Designing a minibinder for a SnoaL-like domain-containing protein

How can a small helical protein cover a surface that mixes oily side chains with charged groups and exposed backbone? This site, on a SnoaL-like domain-containing protein from Actinomycetes, spreads all three across helices and loops. Every structure and outcome here is computed, with effects read from a prediction model's scoring of the interface and none checked by experiment.

Target sequence: MHPFRQAVEHRDHAAIEAMLAEDVVFTSPVAFRPYPGKAITAAILRGVVRVFTDFRYVREIESADGRDHALVFTAKVGDKEINGCDFLHFDEEGRIDDFMVMVRPFSAAQALSAAMGAQFERIAAEALAASGDTGTGAAAGDGEAAAVETGDGGEGRR

Starting binder: QRFVRALRRLLRRKARNSRDAPKMRILAQLYLPQREAFGVDFDSLSPDEIRRLKRELVAIYRRIMR

Predicted complex (target, then binder):
Amino acid sequence: MHPFRQAVEHRDHAAIEAMLAEDVVFTSPVAFRPYPGKAITAAILRGVVRVFTDFRYVREIESADGRDHALVFTAKVGDKEINGCDFLHFDEEGRIDDFMVMVRPFSAAQALSAAMGAQFERIAAEALAASGDTGTGAAAGDGEAAAVETGDGGEGRR
Amino acid sequence: QRFVRALRRLLRRKARNSRDAPKMRILAQLYLPQREAFGVDFDSLSPDEIRRLKRELVAIYRRIMR
Repeated sequence: MHPFRQAVEHRDHAAIEAMLAEDVVFTSPVAFRPYPGKAITAAILRGVVRVFTDFRYVREIESADGRDHALVFTAKVGDKEINGCDFLHFDEEGRIDDFMVMVRPFSAAQALSAAMGAQFERIAAEALAASGDTGTGAAAGDGEAAAVETGDGGEGRR
Repeated sequence: QRFVRALRRLLRRKARNSRDAPKMRILAQLYLPQREAFGVDFDSLSPDEIRRLKRELVAIYRRIMR
């Protein structure tokens, strides 16, 4: 079993965060703009783990070089069943540098969007707390790229 | 685009007080996609709507950082 599956299924946030690259890009199933960086991604994942119940990974597909994984899951959001896939790319150091999620059906995606919206200030507080240790340095370039970019926030993390 | 430009001006003003600007950038990176997911078209906002959303963003920041 891939260590990432084990961490998510056991709700082990420390293990999940340890697997994220500092420059990871997270693409959510409900927002168009990607989210840059480990602090934001970790906070979103904490929120998602709070929102999903009965979460299980049910299928795993791996690329020939082991760098790309697709992890198919089932869960619930409230009373709605949701299915999705986590698409993970691993960098040369074995950390996740691209994390994209797709979900179905549409009504469950809407429920997920609403539930994540209700978590917004908590997620934001967690992201700001995680970034506080870096002071001014680590995020200095991000505001330009994330706030104003063409909507392609992905750096080349292949 | 109009809201993004207004937000850049806000962040430049905050940068003179250096401690808030990096954290405000992180909050904005969460705020824009979340509001877009709920149907906000930042390219079509009136000046009043831009002012309201900027005040909302600052209020959220102050609540988190108090």

Each variant is made from, and compared with, the best design so far, called the parent sequence. Edits and the residues they replace always belong to the binder.

Problem 1. In binder helix 2, Q29 rests against target P36 and I40, and Y31 against target F120. What do Q29H and Y31L do?

Solution. Computed binding drops sharply, and no reliable pose emerges. Leucine may be a poor substitute for an aromatic ring beside target F120, though the histidine could also contribute.

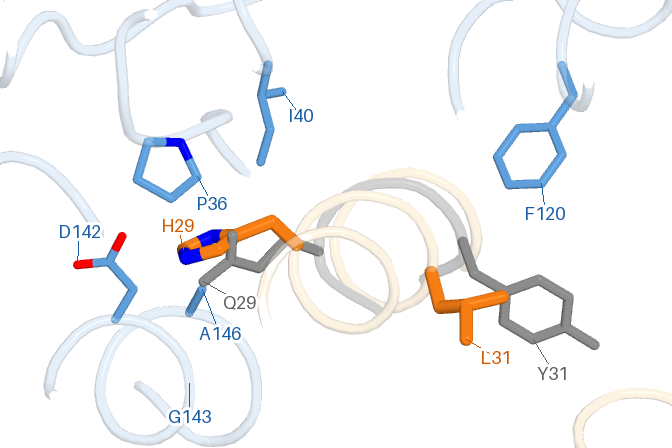
Q29H and Y31L near target P36, I40 and F120, with old side chains gray, new ones orange and target residues blue. Throughout, dashed lines are the polar contacts of just the one model drawn; the discussion ignores those that don't recur across predictions.

Problem 2. F38 touches target G117, while I60, in helix 3, meets target F120 and E121. How does F38W with I60N fare?

Solution. The variant is far inferior by the score and cannot be placed with confidence. Polar asparagine plausibly suits the target's phenylalanine less well than isoleucine does, but neither edit is tested alone.

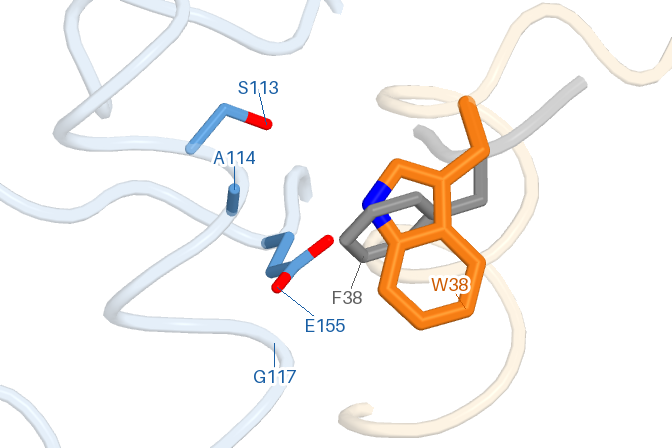
F38W beside target S113, A114 and G117.

Problem 3. V4, in helix 1, contacts target V148, and R63 forms a salt bridge with target E121. What follows from V4Q and R63T?

Solution. Computed binding goes down. Q4 has no steady partner, and short, neutral T63 only grazes target E121. The pose shifts, separating binder L32, A37 and I60 from target R33, A31 and E121, respectively. Either original contact may help set the binder's orientation.

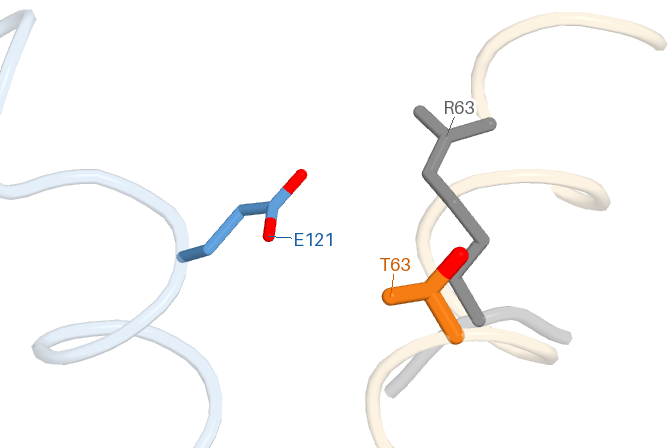
R63T beside target E121.

Problem 4. P22 has no lasting target contact, and Y31 leans on target F120. What happens with P22Q and Y31E?

Solution. The pair is predicted to be very harmful, leaving the pose uncertain. One possible cost is placing glutamate's charge, which prefers water, against a nonpolar ring.

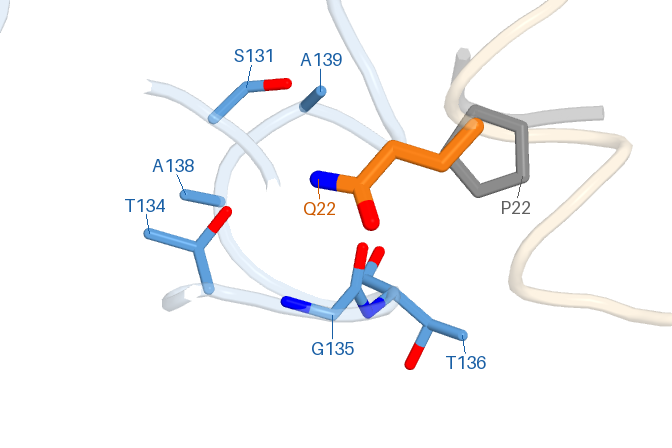
P22Q near target S131, T134 and G135.

Problem 5. L27 sits against target F120, and E36 lies along target R33, forming a salt bridge. How do L27Y and E36W compare?

Solution. They are much inferior by the score, with no dependable pose. Tryptophan cannot keep the charge pairing, and either new ring might crowd the interface.

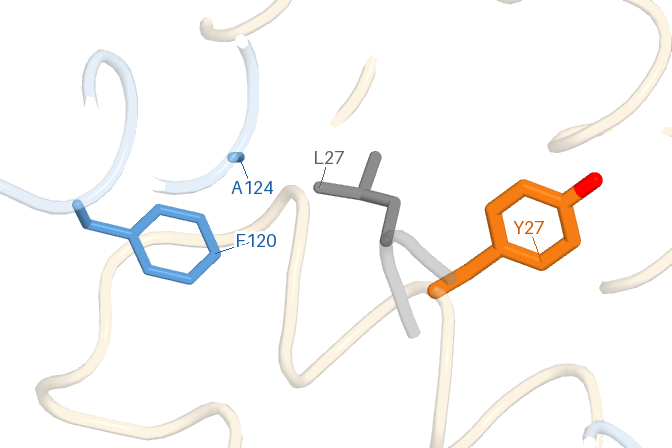
L27Y beside target F120 and A124.

Problem 6. R25 lacks a steady target partner, whereas I64 nestles against target A124, A125 and L128. What comes of R25L and I64T?

Solution. Computed binding falls steeply, and the new contacts cannot be read reliably. Smaller, more polar threonine may cover this oily patch poorly, although losing the arginine could matter too.

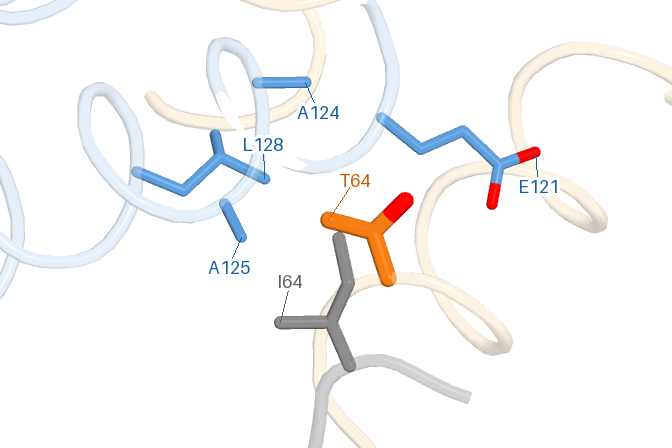
I64T among target A124, A125 and L128.

Problem 7. Q29 contacts target P36 and I40, and I64 contacts target A124, A125 and L128. What is the effect of Q29H with I64L?

Solution. The prediction is strongly harmful. H29 keeps the same partners, but L64 trades target A124 for E121, the pose moves, and binder Y61 loses target L128. Side-chain branching may matter here as well as hydrophobicity, though the histidine's share is unknown.

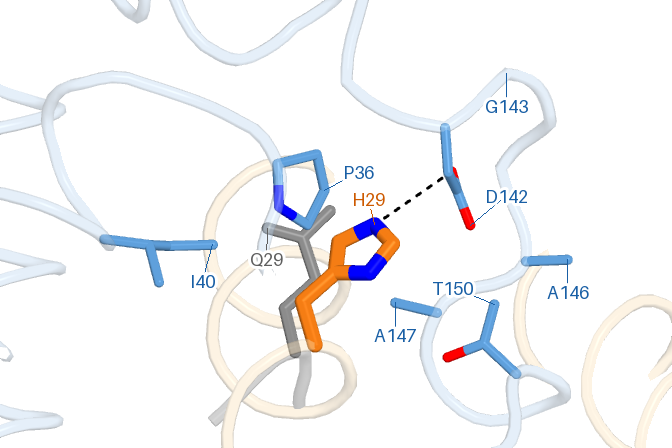
Q29H near target P36 and I40.

Problem 8. P33 lies against target R33 and Y35, and A37 against target A31. What do P33F and A37V bring?

Solution. Computed binding goes far down, and no trustworthy pose remains. Both edits add bulk facing a target loop, which may lack room for it.

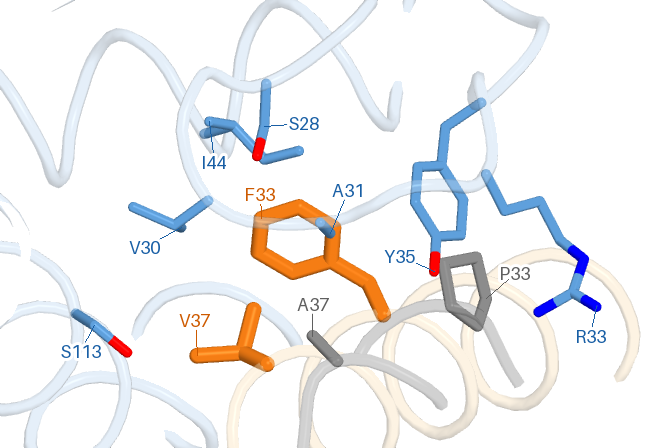
P33F and A37V facing target A31, R33 and Y35.

Problem 9. E36 pairs with the charge of target R33, and A37 touches target A31. How does E36D with A37L perform?

Solution. By the score it is greatly inferior, and its placement is unresolved. Aspartate keeps the charge but may fall short of the arginine, while leucine may crowd the loop.

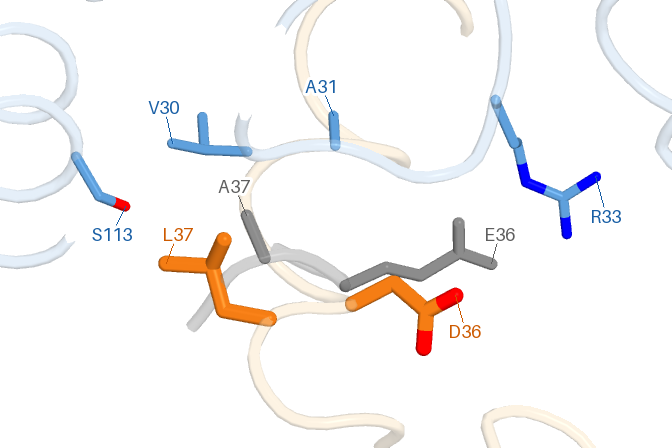
E36D and A37L near target V30, A31 and R33.

Problem 10. R25 makes no consistent target contact, while L30 sits among target Y35, I40, I44, F120 and A124. What results from R25M and L30Y?

Solution. A large loss of computed binding results, without a credible pose. The hydrophobic pocket may not accommodate tyrosine's ring and hydroxyl, though the methionine's effect is not separated out.

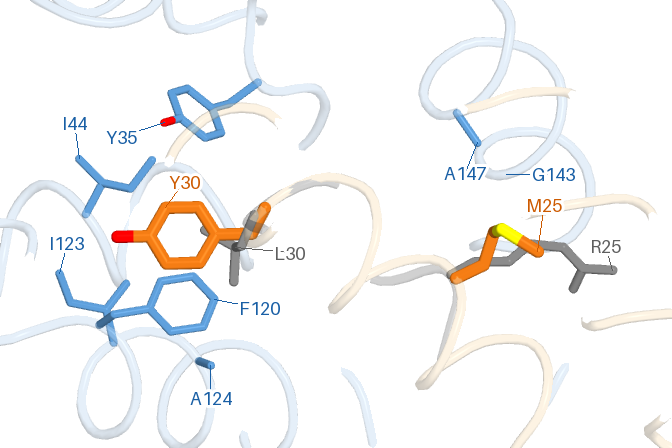
L30Y and R25M with target Y35, I44, F120 and A124.

Problem 11. L27 meets target F120, and I64 covers target A124, A125 and L128. What do L27P and I64A change?

Solution. Together they are predicted to be severely harmful, and the binder finds no clear position. Proline may distort helix 2, and alanine offers much less surface for packing.

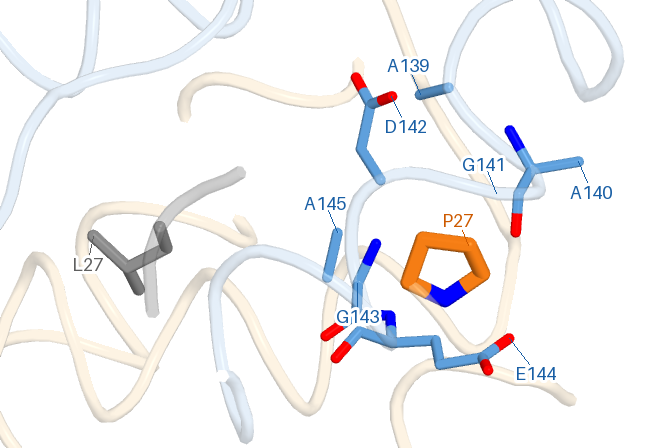
L27P with the target stretch from A139 to A145.

Problem 12. K23 touches target L128 and hydrogen-bonds to its backbone, while P33 meets target R33 and Y35. How do K23F and P33F fare?

Solution. The variant scores as far inferior, with its pose in doubt. A phenylalanine side chain cannot donate lysine's hydrogen bond, and bulk at position 33 may again interfere.

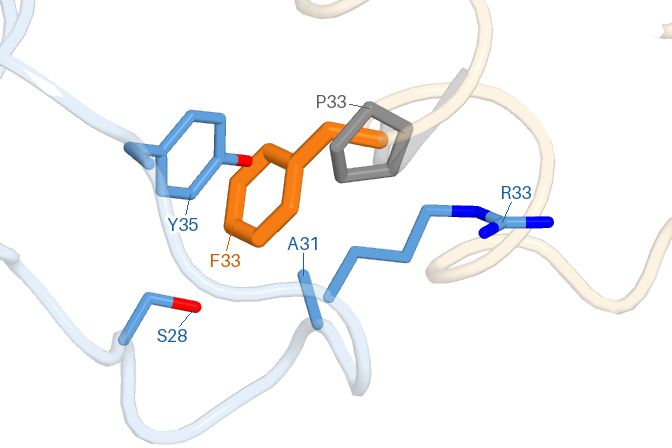
P33F near target A31, R33 and Y35.

Problem 13. Q29 rests on target P36 and I40, and I60 on target F120 and E121. What happens with Q29S and I60S?

Solution. Computed binding declines heavily, and no arrangement is convincing. Serine may be too short and polar to maintain the packing at either position.

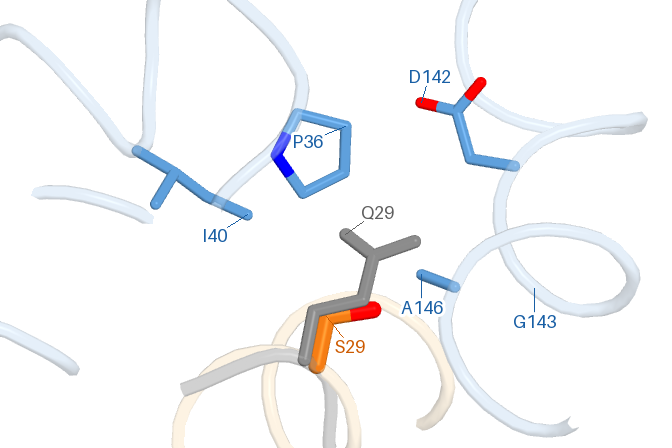
Q29S beside target P36 and I40.

Problem 14. P33 contacts target R33 and Y35, and F38 contacts target G117. What is expected of P33V with F38W?

Solution. The pair is predicted to be harmless, scoring about the same, and the starting binder remains the parent sequence. Both new residues keep the old partners, though binder L32 loses target R33. Valine's similarity to proline in size may explain its fit, and tolerance of W38 here casts suspicion on I60N in variant 2.

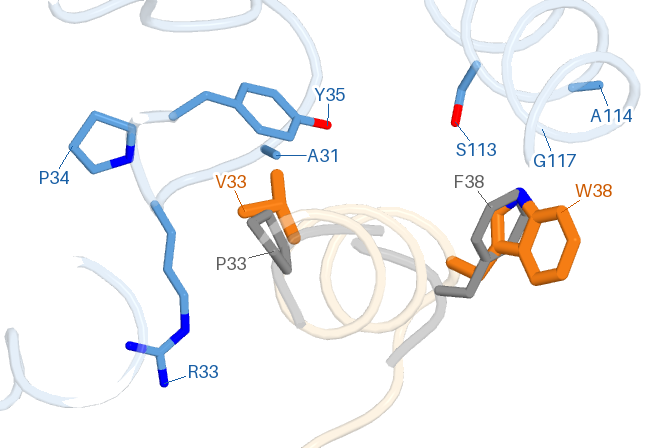
P33V and F38W with target R33, Y35 and G117.

Problem 15. S18 has no regular target partner, and Q34 touches target F120. What follows from S18G and Q34H?

Solution. Computed binding goes up, and this variant becomes the parent sequence. G18 still lacks a steady contact, while H34 meets both target G117 and F120. Binder R8 gains a salt bridge with target D152, and binder I26 reaches target A127. Histidine's flat ring may fit this helix surface better, but glycine could contribute through backbone flexibility.

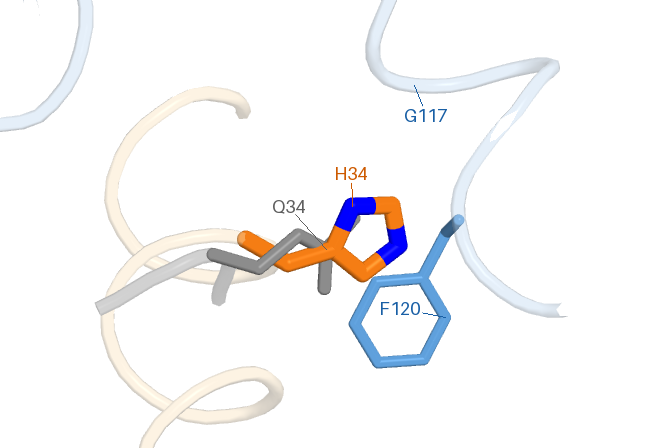
Q34H beside target G117 and F120.

Problem 16. A37 now just brushes target V30 and S113, and I64 rests on target A124 and A125. How do A37Y and I64Y compare?

Solution. They are far inferior by the score and yield no reliable pose. Tyrosine may be too large for either position.

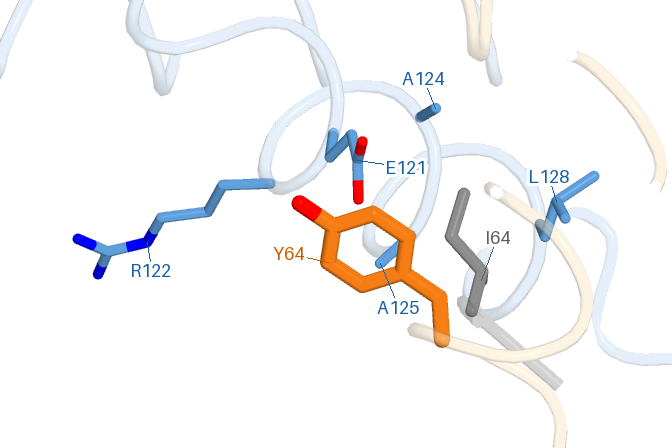
I64Y near target E121, A124, A125 and L128.

Problem 17. P22 has no stable target contact, and F38 lies against target A114 and G117. What do P22R and F38Q do?

Solution. The edits are predicted to be helpful, and both join the parent sequence. R22 hydrogen-bonds to the backbone of target S131, while Q38 has no steady partner. The pose shifts: binder E36 gains hydrogen bonds to the backbone of target F32 and R33, and binder R8 loses its salt bridge. The new backbone bonds may outweigh the losses, though neither edit can take the credit alone.

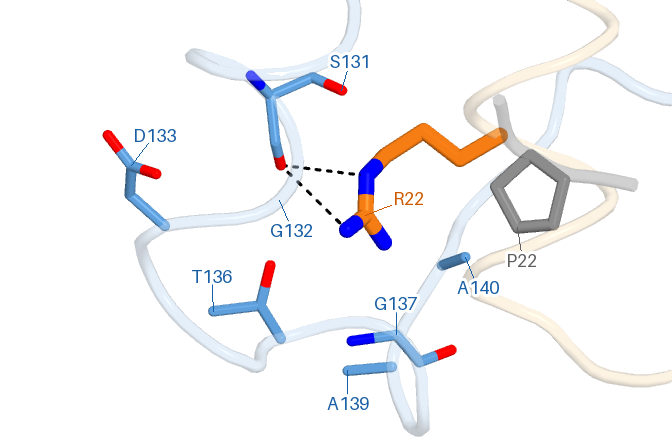
P22R near target S131, G132 and D133.

Problem 18. I26 spans target I40 and L128, and P33 meets target R33 and Y35. What comes of I26A and P33G?

Solution. Computed binding is essentially unchanged, so the parent sequence stays. A26 retains target I40, and G33 only skims target A31 and Y35. As the pose adjusts, binder L27 reaches target L128 and binder E36 reaches target A31, perhaps compensating for the smaller side chains.

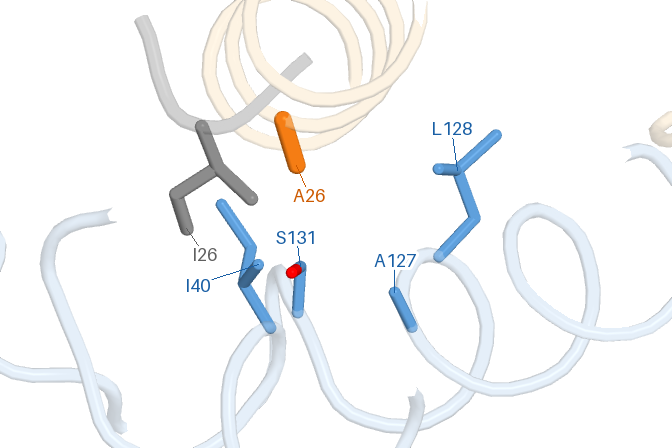
I26A among target I40, A127 and L128.

The best design is variant 17, which carries S18G, P22R, Q34H and F38Q. It is superior to the start by the score, and its interface is confidently predicted.

Final binder: QRFVRALRRLLRRKARNGRDARKMRILAQLYLPHREAQGVDFDSLSPDEIRRLKRELVAIYRRIMR

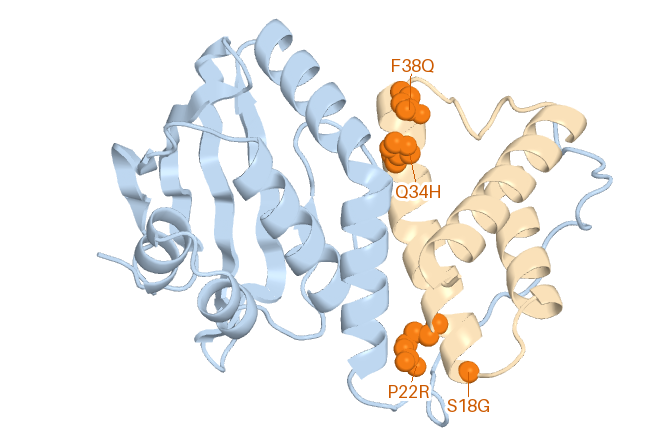
The final complex, with the target pale blue, the binder pale orange and side chains that differ from the start as orange spheres.

For this target, the predictions favor a closely fitted hydrophobic center, although paired edits leave individual preferences tentative. Binder L30 fills the pocket lined by target Y35, I40, I44, F120 and A124. Binder L27, Y31, H34 and I60 surround target F120 with aliphatic chains and rings, while binder Y61 and I64 cover target L128.

Around that center, they favor long polar side chains: binder R22, K23 and E36 for hydrogen bonds to the target backbone, R63 for a salt bridge with target E121, and Q29 against target P36 and I40. Binder positions 26, 33 and 38 allow some variation. The changes to avoid, as predicted, are polar replacements at binder position 60, loss of the ring at 31, large rings at 30 or 33, extra bulk at 37, and departures from isoleucine at 64.